# Mutating a nanobody against S. pombe putative uridine kinase C227.14

The target was putative uridine kinase C227.14 from Schizosaccharomyces pombe.

Target sequence: MALQVDAPDVSSYDELYNRAVELLKHQQRVLIGLAGGPGSGKSTLCAILAKAWNERFGSEIVKIIPMDGFHYSLEELDRFDNPEKARALRGAEWTFDADLFYSLVRLMKKITDRELYAPSFDHAIGDPVVDDICVEPKNRILIFEGNYLLLNKPPWSDACKLYDIKAYLPVEHSVARARVAHRHLVSGLCATEEEAIERTDRNDMINLTFVEKNMVTPDIVLQQLRLKTVKTSSL

Starting nanobody, numbered sequentially rather than by an antibody scheme: QWQLVESGGGLVQAGGSLRLSCTASGFTFSRYYMGWYRQTAGNEREWVAFITWGGKTTYADSVKGRFTISRDNAKNTVYLQMNSLKPEDTAVYYCAKELYGDAFDYWGQGTPVTVSS

Predicted starting complex, target first:
């Protein structure tokens, strides 16, 4: 009994695509910083856009680099002054290695003629995986996506100077709250709906508000993805 | 603070070999790319090679097949094995925490290499 999406409406994002393609006429690589708070749907949107734009362009010109790979590892969090707090609040801005992220954005902007690597995050392990994402010269559009990409705080704000396009995906708080609480339940992070909602309010919704109040001005504000619903008996 | 110390340079005849070492001191060495650069007088530093924590390597075309970069993360050390050396390889070699362009903030002091014909 699941709602299945057959044909996402990607035409709402043509402005972003057209800006990126226009820049490719004058530079080898275009960096897009795509921010959205917890529950905004940014990861799903980026995956849909990458697929659609690669098909439209005729090659794998788009590569996605999620900010998730830049979490401090659990071992690193255990070396914090208050490890229990660090683990409990994982997902807050300070639980990410922002210096490493900024370093990689600089590298990806400057070096376009050879393979480079970025870390990913393995949700089954619950930790980053080094060198898991390969960025090749053919990947001329890089979409960095994450909560804090437009945060007006160094070094995140220094990375903003390197993005060619700053995009933001806003979300209604009630929608975000519901999405995040559901994810905590289905992932097994929380055993009950009440636990999931409480955790969401205590952590994720605080992080969402922090982003909204502390971001640089985006170049483009994106709309939520409109989905073409297929009515079936399944899921 | 980060500190990078290169060693292993010297004088060698063309066709010979040298192995450079770079030892880092400081916390978090393990999460950064490390690289080798070289510089001749009056010129900008030239990238030579770099290596990820996971051991993946990339080389400048001018040294590909002759130079091998490696690292020992337990010793906080990066190596550059230089074989089939040419007079054109004469330079001061620098180890760097990998941040192309602005890596000079984390450069070592350099080790000179002279390749005589």

All structures and outcomes below were computed, and none was measured in an experiment.

## 1. E98I, L99P, G101E, D102G and A103S

With these five CDR3 mutations, predicted binding came out stronger than for the starting design, and the candidate became the incumbent. The starting nanobody could not be placed reliably on the target, whereas this one settled against a helix.

Binder P99 rested on target S103 and R106, and binder E101 formed a salt bridge with that arginine. Binder I98 grazed target L107 and I111, binder G102 grazed target K110, and the binder's own S103 made no lasting contact. Nonpolar side chains plus an acid plausibly suited a helix displaying both hydrophobic and basic residues, though no single mutation could be credited.

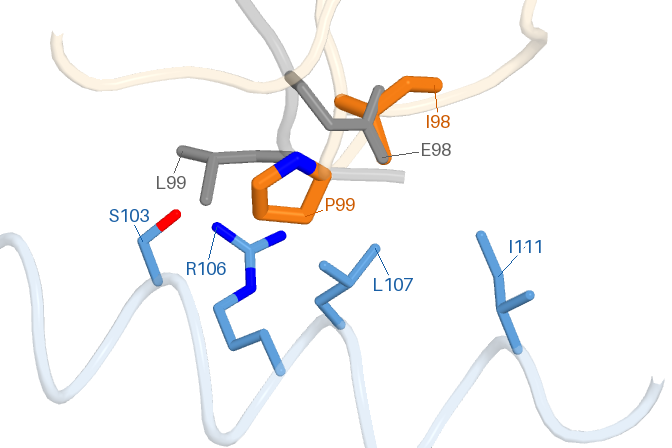
Binder L99P and E98I beside target S103, R106, L107 and I111, with old side chains in gray, new ones in orange and target residues in blue. Dashes in these pictures mark polar contacts in a single prediction; the text follows the consensus of the predictions, so the two can differ.

## 2. P99Y, Y100E and E101S

Carrying P99Y, Y100E and E101S, the modelled complex appeared less stable than the incumbent, which was kept. The candidate had no dependable binding mode, so its new contacts could not be read.

It gave up the proline lying against target S103 and R106, the glutamate paired with R106, and a tyrosine that had brushed target R106 and K110. Losing the compact, rigid proline and the salt bridge together may have unsettled CDR3.

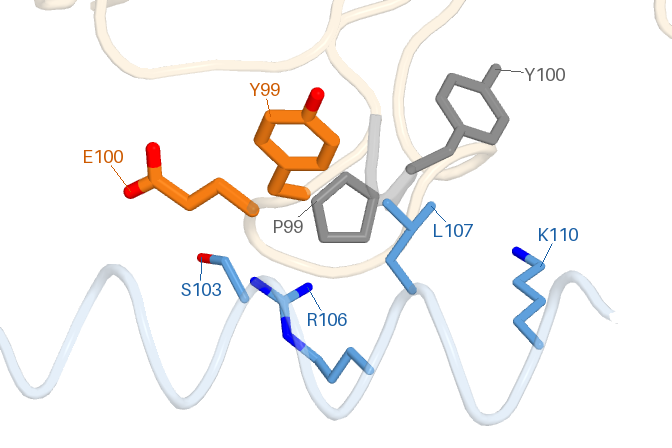
Binder P99Y and Y100E with target S103, R106, L107 and K110.

## 3. T58I, K97A, E101P, S103D and F104Y

The predicted effect of this set was highly favorable for binding, and all five mutations were carried forward. In CDR2, binder T58 had contacted target E115, while I58 also reached target Y117, whose ring offered a good surface for an aliphatic side chain.

In CDR3, E101P removed the salt bridge to target R106, but binder D103 took it over. Binder A97, P101 and Y104 had no persistent target contacts. Elsewhere, binder R31 gained packing against target L100, and binder P99 against target L107. The gain may have come from broader nonpolar contact with the charge pair preserved.

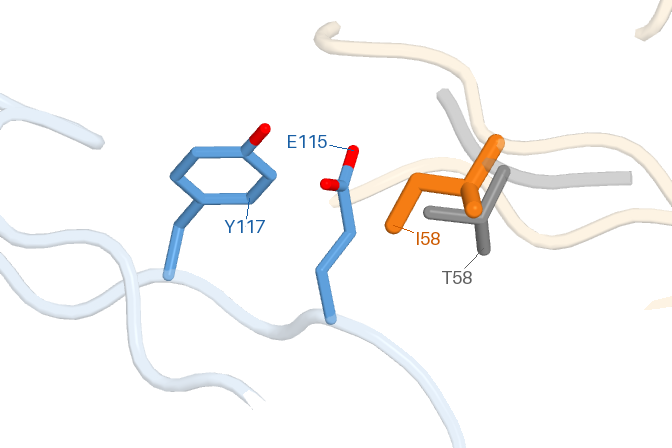
Binder T58I with target E115 and Y117.

## 4. I58T and I98V

Predicted binding deteriorated after I58T and I98V, so neither was kept. Where binder I58 had lain against target E115 and Y117, threonine only skimmed target R114 and E115. Binder V98 sat against target L107, replacing the isoleucine's light touch on L107 and I111.

Since position 98 still made contact, the lost packing at 58 was the likelier cause. That agreed with the previous candidate, although neither changed position 58 alone.

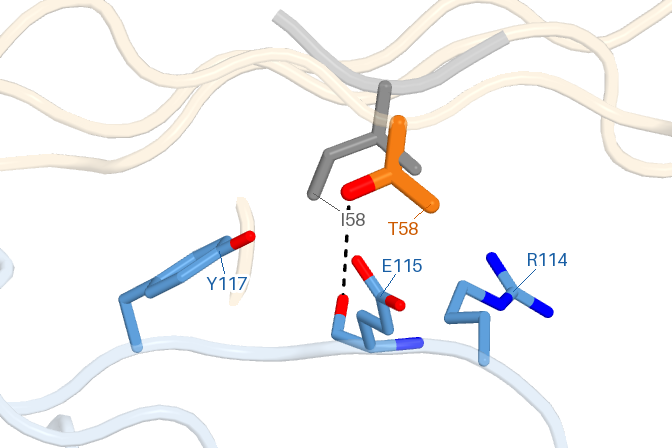
Binder I58T with target R114, E115 and Y117.

## 5. S30R, A96V and Y100E

Due to S30R, A96V and Y100E, the modelled interaction was reinforced, giving a new incumbent. Binder Y100 had only brushed target R106 and K110. E100 formed a salt bridge with K110 and a backbone hydrogen bond to R106, a sensible match for this basic patch. The same mutation had appeared in candidate 2, so any benefit probably depended on the surrounding loop.

Binder R30 paired with target D97, where serine had made no stable contact. Neighboring R31 gained packing on target D99 and a backbone hydrogen bond to target S103. Binder position 96 stayed out of contact. Either new charge pair could have contributed.

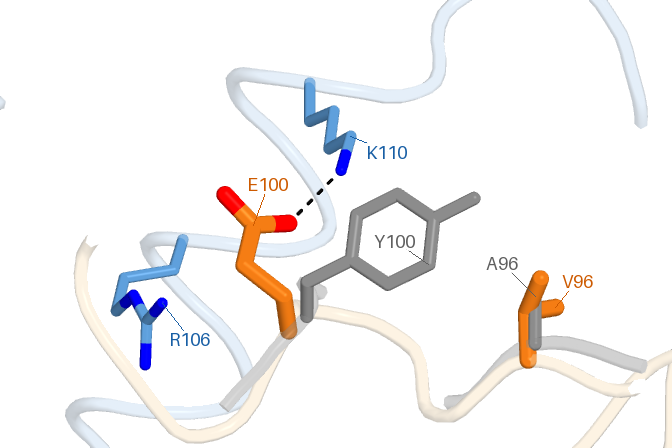
Binder Y100E and A96V with target R106 and K110.

## 6. V96T

With V96T, predicted binding came out slightly stronger, and the mutation was retained. Neither valine nor the similarly shaped but more polar threonine engaged the target.

Binder R30 lost its salt bridge to target D97, and binder R31 lost its contacts with target D99 and S103. The contacts therefore did not explain this small gain.

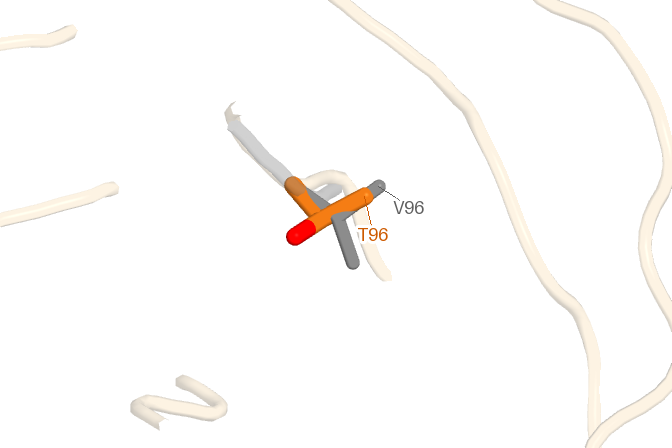
Binder V96T, with no target residue near enough to draw.

## 7. Y33W, W53L and T96A

Carrying Y33W, W53L and T96A, the computed complex appeared slightly less stable, and the incumbent stayed. Binder Y33 had nestled against target L107 and L116 while hydrogen bonding to the backbone of target Y117. Tryptophan contacted all three but lacked that bond, probably because it had no equivalent of the tyrosine hydroxyl.

Binder W53 had covered target L100 and L104, whereas the smaller leucine only grazed target L100, V130 and D131. Binder F50 and T52 lost packing on target L116 and D131, respectively, although binder P99 gained it on target L107. Binder position 96 remained uninvolved. The missing hydrogen bond and a looser CDR2 were both plausible costs.

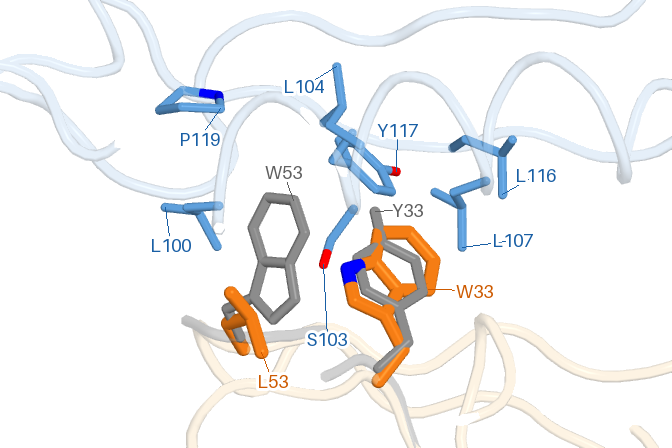
Binder Y33W and W53L with target L100, L104, L107, L116, Y117 and nearby residues.

## 8. R31N and P99S

Predicted binding deteriorated sharply after R31N and P99S, and the candidate was dropped. Binder N31 still touched target L100, but the neutral amide could not replace the arginine's salt bridge to target D97. Binder S99 traded the proline's packing on target S103 and R106 for a backbone hydrogen bond to R106.

Next door, binder E100 lost its bonds to target R106 and K110, suggesting that proline had helped hold the loop in position. New salt bridges from binder R30 to target E76 and D97, and a hydrogen bond from binder Y32 to target R106, did not compensate.

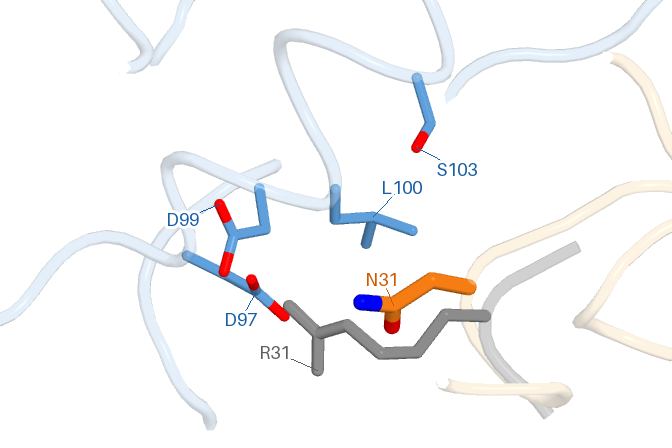
Binder R31N with target D97, D99, L100 and S103.

## 9. Y33I and G54Y

Due to Y33I and G54Y, the predicted interaction was severely undermined, and the incumbent stood. The nanobody could no longer be positioned with confidence.

Binder Y33 had contacted target L107, L116 and Y117, and binder G54 had made a backbone hydrogen bond to target D131. Isoleucine lacked the tyrosine's reach and hydroxyl, while a large ring in place of glycine may have crowded or distorted CDR2. Either mutation could have been responsible.

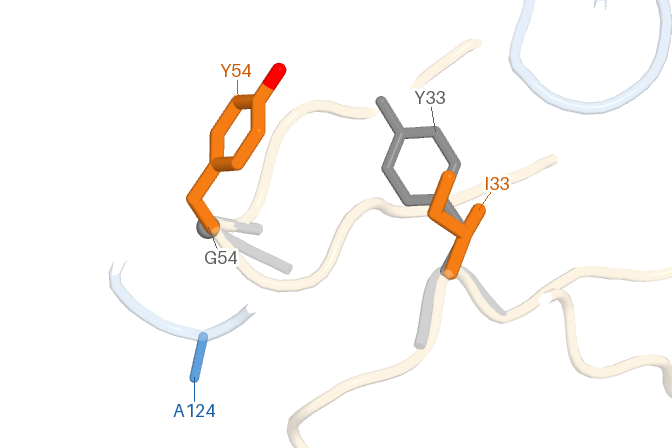
Binder Y33I and G54Y with target A124, the old binder overlaid on the new pose.

## 10. T28E and T96A

The computed effect of T28E and T96A was slightly favorable for binding, and this candidate became the incumbent. Neither binder position held a target contact before or after, so the contacts offered no explanation. The return to alanine did suggest that threonine at 96 was dispensable.

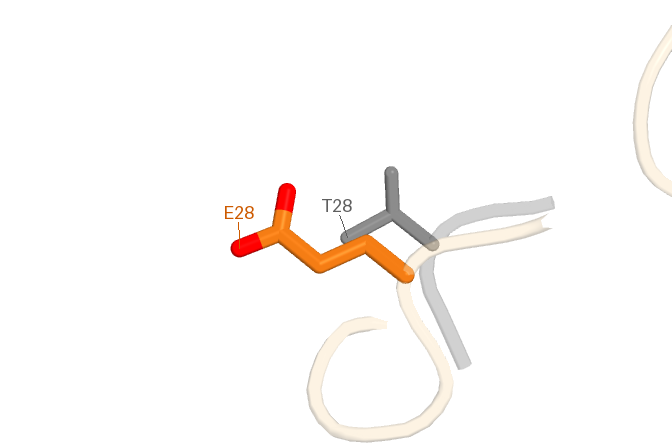
Binder T28E, with no target residue within drawing distance.

## 11. W53Y

With W53Y, predicted binding came out about equal to the incumbent's, and tryptophan was kept. Tyrosine preserved the packing on target L100 and L104 and extended it to target P119 and V130. Binder R30 gained salt bridges to target E76 and D97, and binder R31 gained packing on D97.

Either aromatic ring seemed to suit this hydrophobic patch, and the added contacts brought no clear advantage.

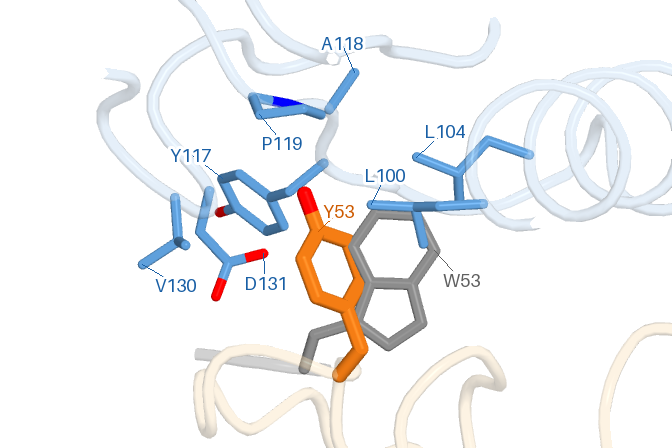
Binder W53Y with target L100, L104, P119, V130 and nearby residues.

## 12. E28T and Y104F

Carrying E28T and Y104F, the modelled complex appeared slightly less stable, so both were discarded. Binder position 28 stayed out of contact, while binder F104 leaned on target K110, which the tyrosine had not done.

Binder R30 gained a salt bridge to target E76, and binder W53 reached target P119. However, binder T52 lost packing on target Y117 and D131, as did binder I98 on target L107. Those losses may have narrowly outweighed the gains.

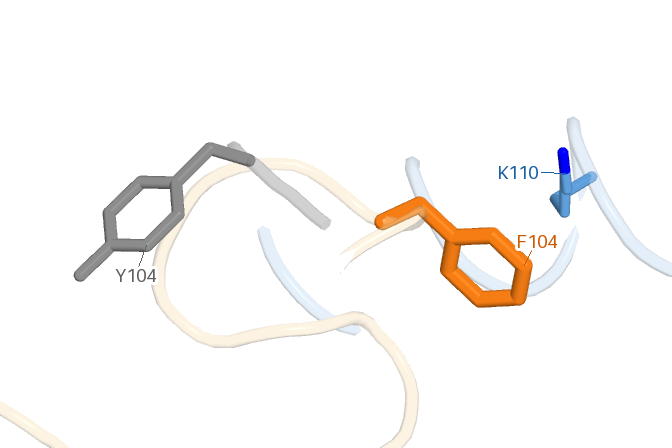
Binder Y104F with target K110, the old binder overlaid on the new pose.

## 13. E28T, G35S and W53L

Predicted binding remained comparable after E28T, G35S and W53L, leaving the incumbent in place. Binder positions 28 and 35 had no sustained target contact in either form. Binder L53 kept the tryptophan's contact with target L104 but not with L100.

Binder F50 lost packing on target I111, and binder T52 on target Y117 and D131. New salt bridges, from binder R30 to target E76 and D97 and from binder R31 to target D99, may have offset this. An aromatic ring at 53 was apparently not essential here.

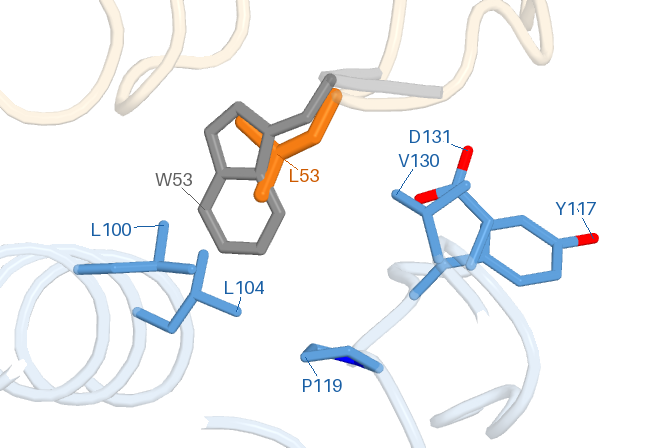
Binder W53L with target L100, L104, Y117, P119, V130 and D131.

## 14. Y104F

Y104F alone left the predicted interaction essentially undisturbed, and the incumbent was retained. Neither ring contacted the target steadily. Binder R30 gained salt bridges to target E76 and D97, binder W53 reached target F70, and binder P99 lost its packing on target S103.

This hinted that the small loss in candidate 12 came from E28T or the combination, although candidate 13 had tolerated E28T in different company.

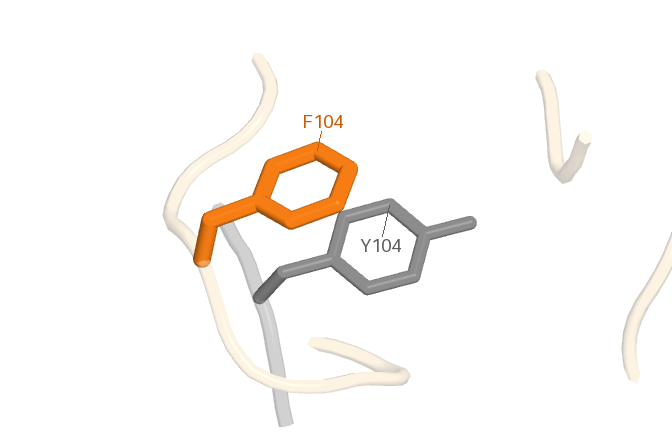
Binder Y104F, with no target residue close enough to show.

## The final design and what the predictions favored

Candidate 10 was the best overall, with a confidently modelled interface and far better predicted binding than the start.

Final sequence: QWQLVESGGGLVQAGGSLRLSCTASGFEFRRYYMGWYRQTAGNEREWVAFITWGGKTIYADSVKGRFTISRDNAKNTVYLQMNSLKPEDTAVYYCAAIPEPGDYDYWGQGTPVTVSS

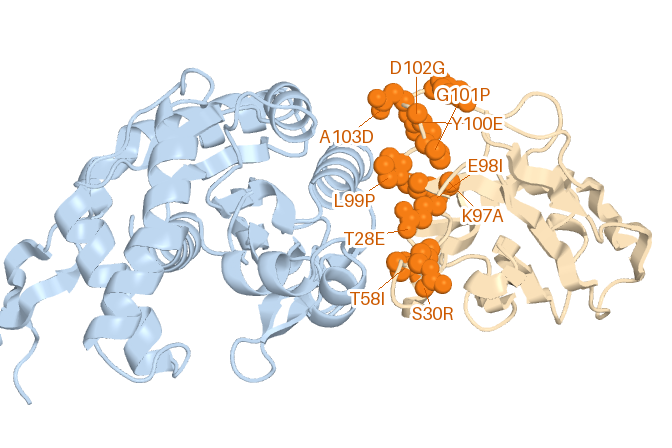
The whole final complex, with the target in pale blue, the binder in pale orange and side chains that differ from the start as orange spheres.

The predictions favored a binder that covered the target's hydrophobic helix and strand surface. Binder Y33 combined packing on target L107 and L116 with a hydrogen bond to the Y117 backbone. Position 53 suited a hydrophobic side chain facing target L100 and L104, with tryptophan and tyrosine comparable and leucine tolerated in one setting. Isoleucine appeared preferable to threonine at 58, beside target E115 and Y117. Binder W47, F50, T52, K56 and I98 completed the surface, spanning target L107, I111, R114, L116, Y117 and D131.

Around that surface, the predictions favored complementary charges: binder R31 facing target D97, and binder E100 facing target R106 and K110, with P99 lying against the helix beside it.

The mutations to avoid were those in the sets that fared worst or lost a reliable pose: replacing binder P99, removing the charge at 31, or putting isoleucine at 33 and a bulky ring at 54. None was tested alone, so their individual costs remained uncertain. Extra salt bridges from binder R30 did not track predicted binding and were a poor reason to prefer a design.